The starting design is a 78-residue minibinder that lays three helices and a long loop against a thioredoxin family protein from Bacteroidota. All structures and outcomes here are computed, with nothing measured at the bench.

Target: MEFLTNKNFDQKVLHNEKPVLVEIMTSSCPNCAAFDPIYKATEQANAEKADFFQLNAEDYLSIAKRYKVFGVPTLLYFRHGILVKKKSGIQSQEKMEKSISLIIGFSPEEAAAHEHKSLIQKLFGK

Starting design: QALERFAEELRGFSAEEIEEVFYDLMYDYLIERGEFSVAASAGDDDDDDNDFENELTLRFIEETPDEVIREIRRRHRR

Predicted structure:
Amino acid sequence: MEFLTNKNFDQKVLHNEKPVLVEIMTSSCPNCAAFDPIYKATEQANAEKADFFQLNAEDYLSIAKRYKVFGVPTLLYFRHGILVKKKSGIQSQEKMEKSISLIIGFSPEEAAAHEHKSLIQKLFGK
Amino acid sequence: QALERFAEELRGFSAEEIEEVFYDLMYDYLIERGEFSVAASAGDDDDDDNDFENELTLRFIEETPDEVIREIRRRHRR
């Protein structure tokens, strides 16, 4: 499982042709430790369909802030460089696979239409 | 309600202008309380958008609306 940095995030996530999952985590997070085997097993089963990464929010808080992550673990899904799903807490392998199957079929236009919006964006954005 | 007042008081600001300040303040609030590293362990039955973020956002607005509004206005004063 590869860790993201501020130097490789854009290439690995934003310029990726496949669906991308990013787990936002910290080293001292018990729920992250509990999620780790599930996330790794899901990567192993779906490596040809999607790329899986981790990002330590203690090391790269600016990236966690960019995607409005307020707790860990949080799982970010990207398609065509667009954040299309954000889920906090431990996610099952089945739920991750369901989400991958959905977003793998997105065109760039469908990904843009499904872009995740914060409450502030919903209230003030249009 | 606090949310309605928040929206009314910040009419004319873009989402981008609000977010530049809002989430910095919210982060400071959560870190100060020791709450950042505690994500709700959402059950496997949660398949919508991240309600955790929305709950925290609403709570923050409800607890500190005047301070947040004042700081957004201060930072975007021109």

The binder's Phe6, Leu10, Ile18 and Phe22 gather around a target helix bearing Ile120 and Phe124. Further along binder helix 2, Tyr23, Met26, Tyr27 and Leu30 cover the target's loop residue Phe70. The binder's loop passes target Val72 and Lys87, and helix 3 reaches target Lys86 and Leu119.

For the Phe6His, Glu19Asp and Tyr23Phe mutant, predicted affinity falls sharply relative to the start. The original Phe6 rests on target Phe124, while Glu19 and Tyr23 hydrogen-bond to target Ser118. The mutant cannot be placed reliably, so weakened packing and lost hydrogen bonds are only plausible causes.

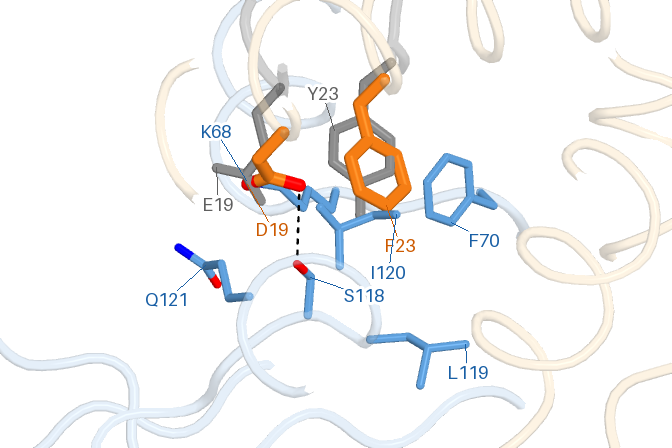
Tyr23Phe and Glu19Asp, with old side chains gray and new ones orange, beside target Phe70, Ser118 and Ile120 in blue. These views use one predicted model apiece and draw its polar contacts as dashes; the text follows the consensus of the predictions, so the two can differ.

The predicted effect of Met26Leu, Phe36Met and Ala42Gly on binding, judged against the start, is neutral. Leu26 and Met36 still cover target Phe70, although position 36 loses target Ala57, and position 42 has no lasting contact either way. Other hydrophobic side chains apparently serve here.

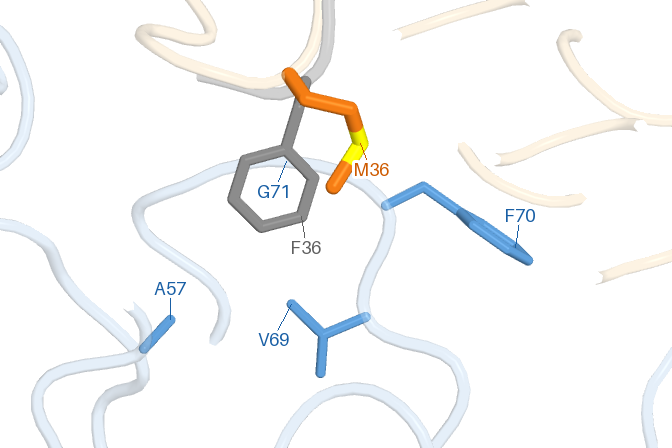
Phe36Met with target Ala57, Val69 and Phe70.

Once Phe22Leu, Phe36Trp and Glu53Gln are introduced, modelled binding is neither tighter nor weaker. Leu22 keeps target Ile120, and the larger Trp36 spreads onto target Thr26, Leu61, Val69 and Val72. Gln53 trades a salt bridge with target Lys86 for hydrogen bonds nearby. Gains and losses may cancel, and the start remains the best design so far.

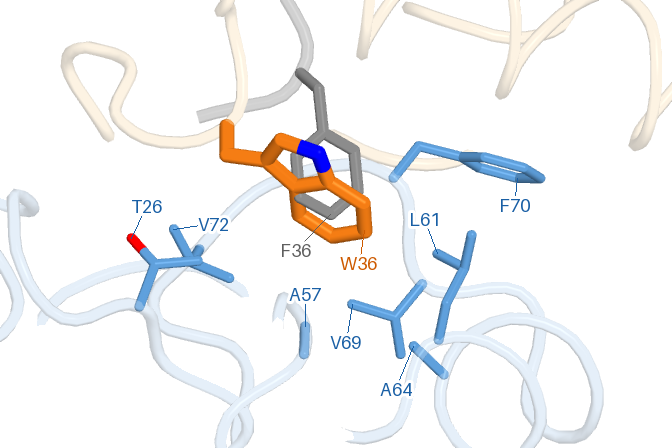
Phe36Trp with target Thr26, Leu61, Phe70 and Val72.

The Phe6Lys, Ala40Met and Asp44Lys mutant is predicted to bind far less tightly than the start. No dependable arrangement emerges. The original Ala40 and Asp44 only graze the target, so suspicion falls on replacing the ring against target Phe124 with a charge.

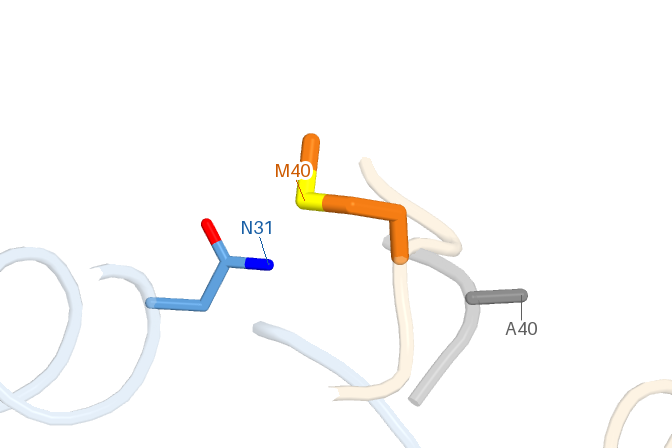
Ala40Met with target Asn31.

Ala7Ile, Tyr27Phe and Asn50Asp versus the start: stronger predicted binding. Ile7 packs against target Phe124, which alanine scarcely reaches. Phe27 gives up a hydrogen bond to the backbone of target Val69 but stays on Leu61, Lys65 and Phe70, and Asp50 keeps the bond to target Ser88. Extra hydrophobic burial may explain the gain, though no change is tested alone. All three carry forward.

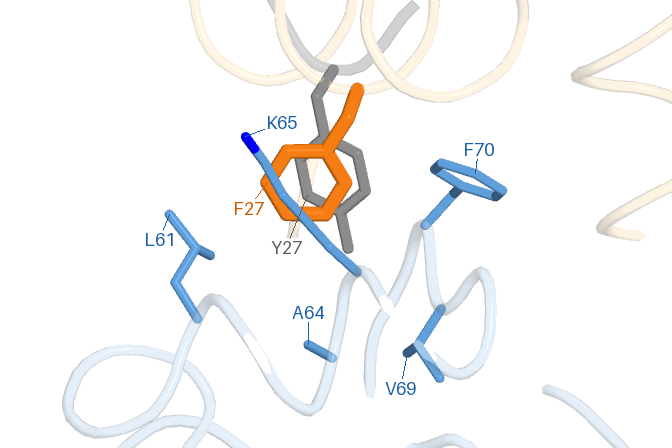
Tyr27Phe with target Leu61, Lys65, Val69 and Phe70.

The short version for Ala39Ser, Asp45Glu and Asp48Asn: likely no change in predicted binding. Ser39 swaps a backbone hydrogen bond with target Asn31 for one with Val72, the Glu45 backbone reaches target Lys95, and position 48 stays free. These look like minor loop adjustments, and none is kept.

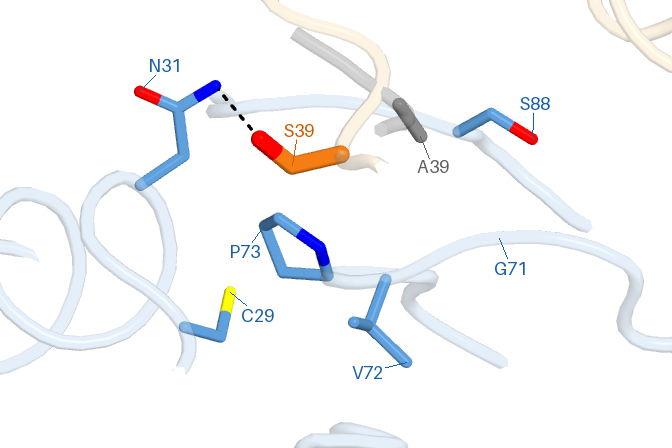
Ala39Ser with target Asn31, Gly71 and Val72.

For Phe6Met, Leu10Ile and Ala15Gln, computed affinity drops far below that of the best design so far. Ile10 still meets target Phe124, but Gln15 loses it, and Met6 leaves both target Ile120 and Phe124. Uncovering that hydrophobic patch is the probable cost.

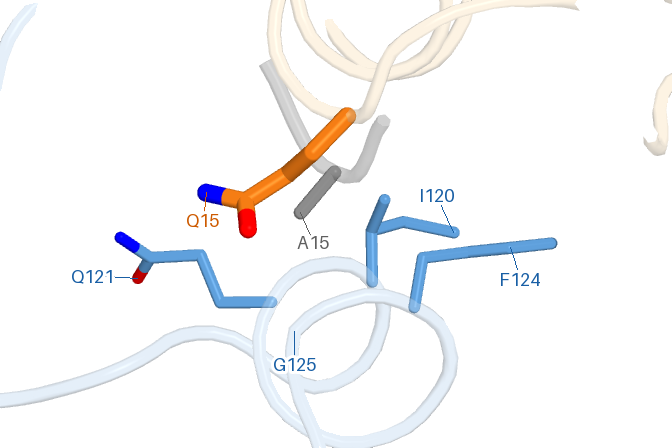
Ala15Gln with target Ile120, Gln121 and Phe124.

The expected effect of Leu10Glu, Asp50Glu and Glu53Ser is a large reduction in binding. The mutant has no trustworthy placement to inspect. It puts a charge where leucine meets target Phe124, lengthens the partner of target Ser88 and removes the acid paired with target Lys86, any of which could hurt.

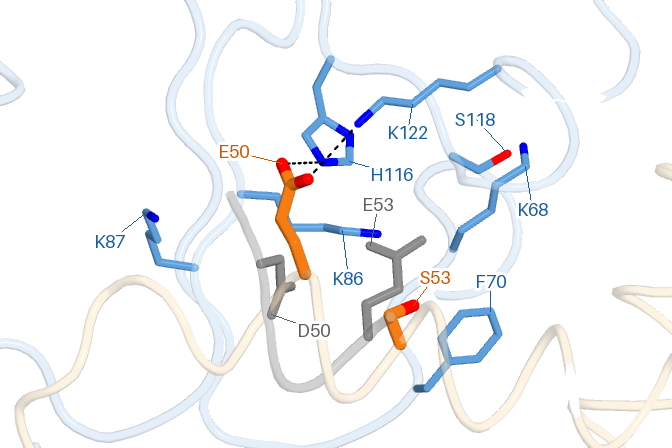
Glu53Ser and Asp50Glu with target Phe70, Lys86 and Lys87.

With Leu3Tyr, Phe6Trp and Asp45Asn, the design becomes a weaker binder in the prediction. Tyr3 gains packing against target Leu123 and the Asn45 backbone bonds to target Lys87, but Trp6 holds target Phe124 while losing Ile120. The bigger ring may fit this helix less well than phenylalanine.

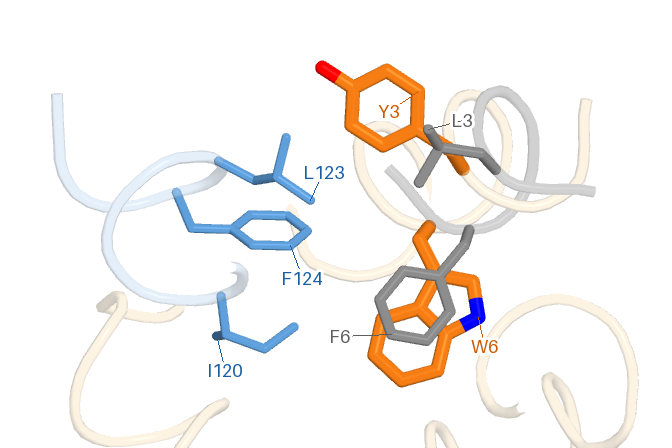
Phe6Trp and Leu3Tyr with target Ile120, Leu123 and Phe124.

The modelled complex with Ile7Gly, Asp46Glu and Phe52Tyr holds less tightly than that of the best design so far. Glu46 finds a salt bridge with target Lys98, and Tyr52 shifts from target Gly71 to Phe70. However, Gly7 hardly reaches target Phe124, and binder Leu10 loses it too. Glycine removes packing surface and may also loosen helix 1.

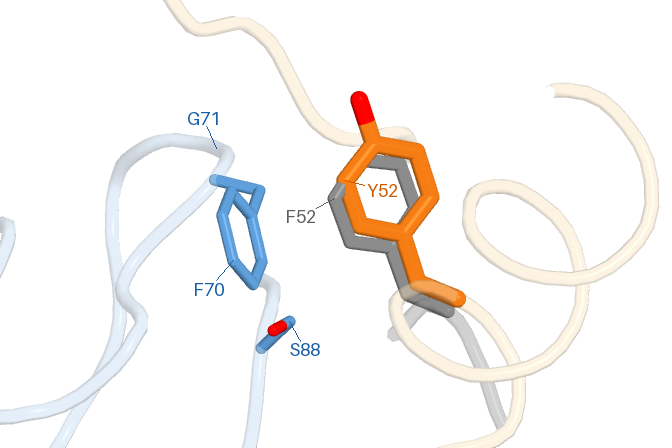
Phe52Tyr with target Phe70, Gly71 and Ser88.

Ile18Ser, Phe36Tyr and Asp47Asn against the best design so far: much weaker predicted binding. Where this mutant sits is uncertain. Position 36 accepts other large residues and Asp47 is peripheral, so the likeliest cause is a small polar serine replacing the isoleucine that spans target Ile120 and Phe124.

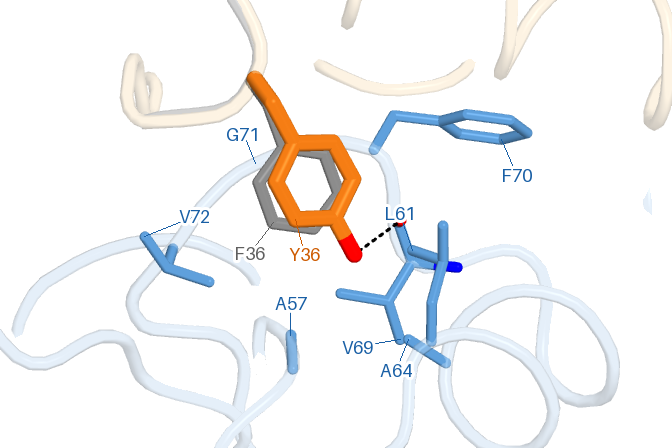
Phe36Tyr with target Ala57, Phe70 and Val72.

In brief, Ser37Leu, Ala40Pro and Asn54Asp are expected to give much better binding. All three original residues only brush the target. Leu37 now lies against target Ala57 and Val72, while the backbones of binder Leu37 and Val38 pair with target Phe70 and Val72. Pro40 sits on target Gly71 and Ser88, and Asp54 forms a salt bridge with target Lys122. Burial, a stiffer loop and charge pairing may all contribute. This mutant becomes the best design so far.

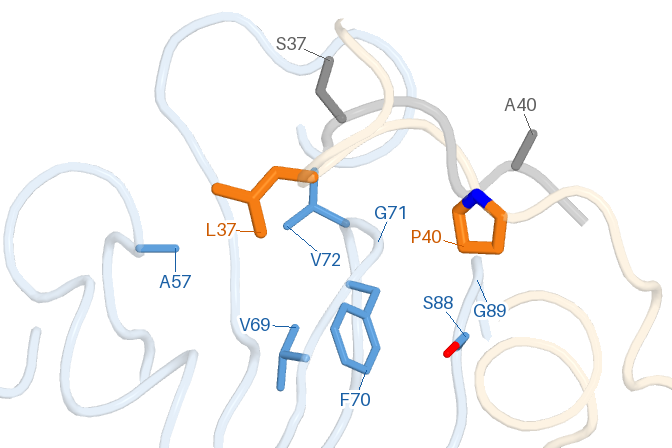
Ser37Leu and Ala40Pro with target Ala57, Gly71, Val72 and Ser88.

For Leu10Phe, Glu19Thr and Pro40Leu, predicted affinity falls steeply from that new level. Phe10 stays on target Phe124, but binder Ile7 comes off it, and Thr19 loses target Ser118 and Ile120. Leu40 touches more of the target than proline does, which apparently cannot offset those losses or the added loop flexibility.

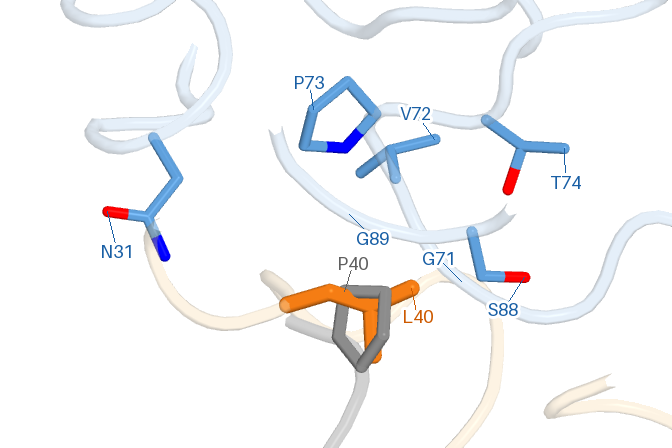
Pro40Leu with target Asn31, Val72, Ser88 and Gly89.

The computed effect of Phe36Leu, Ser41Val and Ala42Pro on binding is neutral. Leu36 covers target Leu61 and Phe70 as phenylalanine does, suggesting that a ring is unnecessary here. Positions 41 and 42 make no persistent contact before or after, and the changes are not kept.

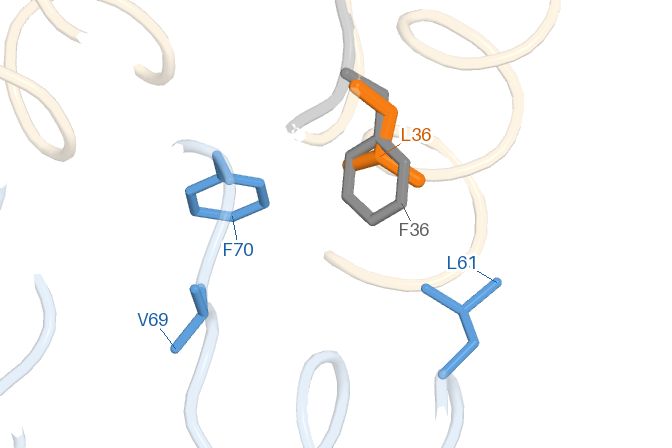
Phe36Leu with target Leu61, Val69 and Phe70.

Once Ile7Gly, Ala15Ser and Glu53Asp are in place, predicted binding weakens. Gly7 again all but loses target Phe124, and Ser15 leaves target Gln121. The shorter Asp53 keeps the salt bridge to target Lys86 but drops the hydrogen bond to His116. Thinner packing around the target helix probably contributes.

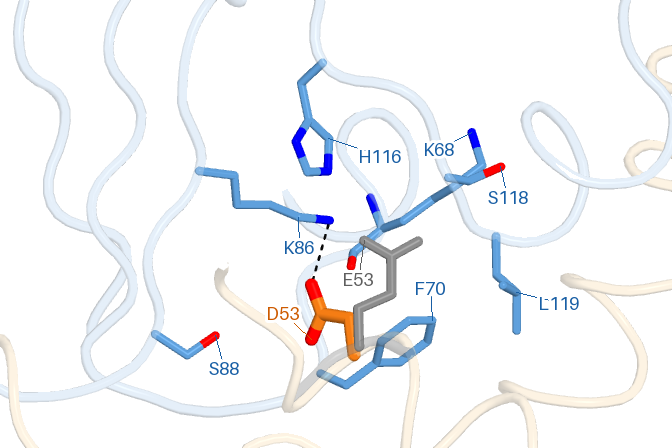
Glu53Asp with target Phe70, Lys86 and His116.

The Ile18Tyr, Asp45Ser and Asp49Glu mutant is modelled as binding far less tightly than the best design so far. Tyr18 still meets target Ile120 and Phe124, Ser45 is marginal, and Glu49 retains its backbone bond to target Lys87. The contacts do not explain the drop.

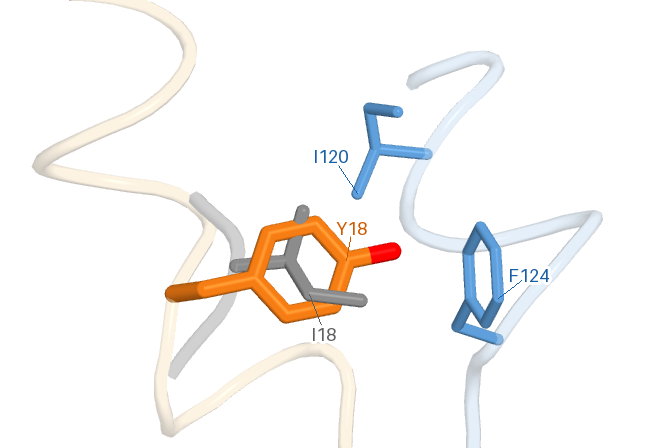
Ile18Tyr with target Ile120 and Phe124.

The best design overall combines Ala7Ile, Tyr27Phe, Ser37Leu, Ala40Pro, Asn50Asp and Asn54Asp. Its interface is modelled with confidence, and its predicted binding is far better than that of the start.

Final design: QALERFIEELRGFSAEEIEEVFYDLMFDYLIERGEFLVAPSAGDDDDDDDDFEDELTLRFIEETPDEVIREIRRRHRR

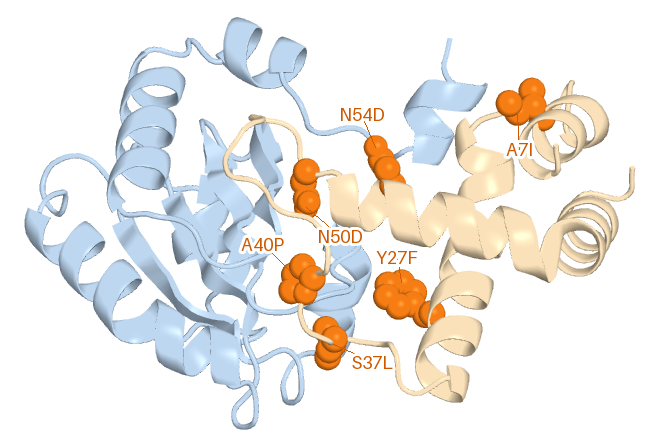
The whole final complex, with the target pale blue, the binder pale orange and side chains that differ from the start as orange spheres.

The predictions favor a closely fitted hydrophobic cluster around target Ile120 and Phe124, built from binder Phe6, Ile7, Leu10 and Ile18, with a small Ala15 alongside and Glu19 reaching target Ser118. Every mutant replacing one of these fares worse, although always with other changes present. Charged or polar residues, glycine and bulkier rings are best avoided in the hydrophobic cluster, and even conservative swaps look risky.

Around target Phe70, the predictions favor hydrophobic cover from binder positions 23, 26, 27, 30, 36 and 52, with some freedom of shape at 26 and 36. They also favor Leu37 and Pro40 in a loop that pairs its backbone with target Phe70 and Val72, and acidic residues at binder positions 50, 53 and 54 facing target Ser88, Lys86 and Lys122. Changes across binder positions 41 to 49 appear in no improved mutant, so that stretch seems to offer little.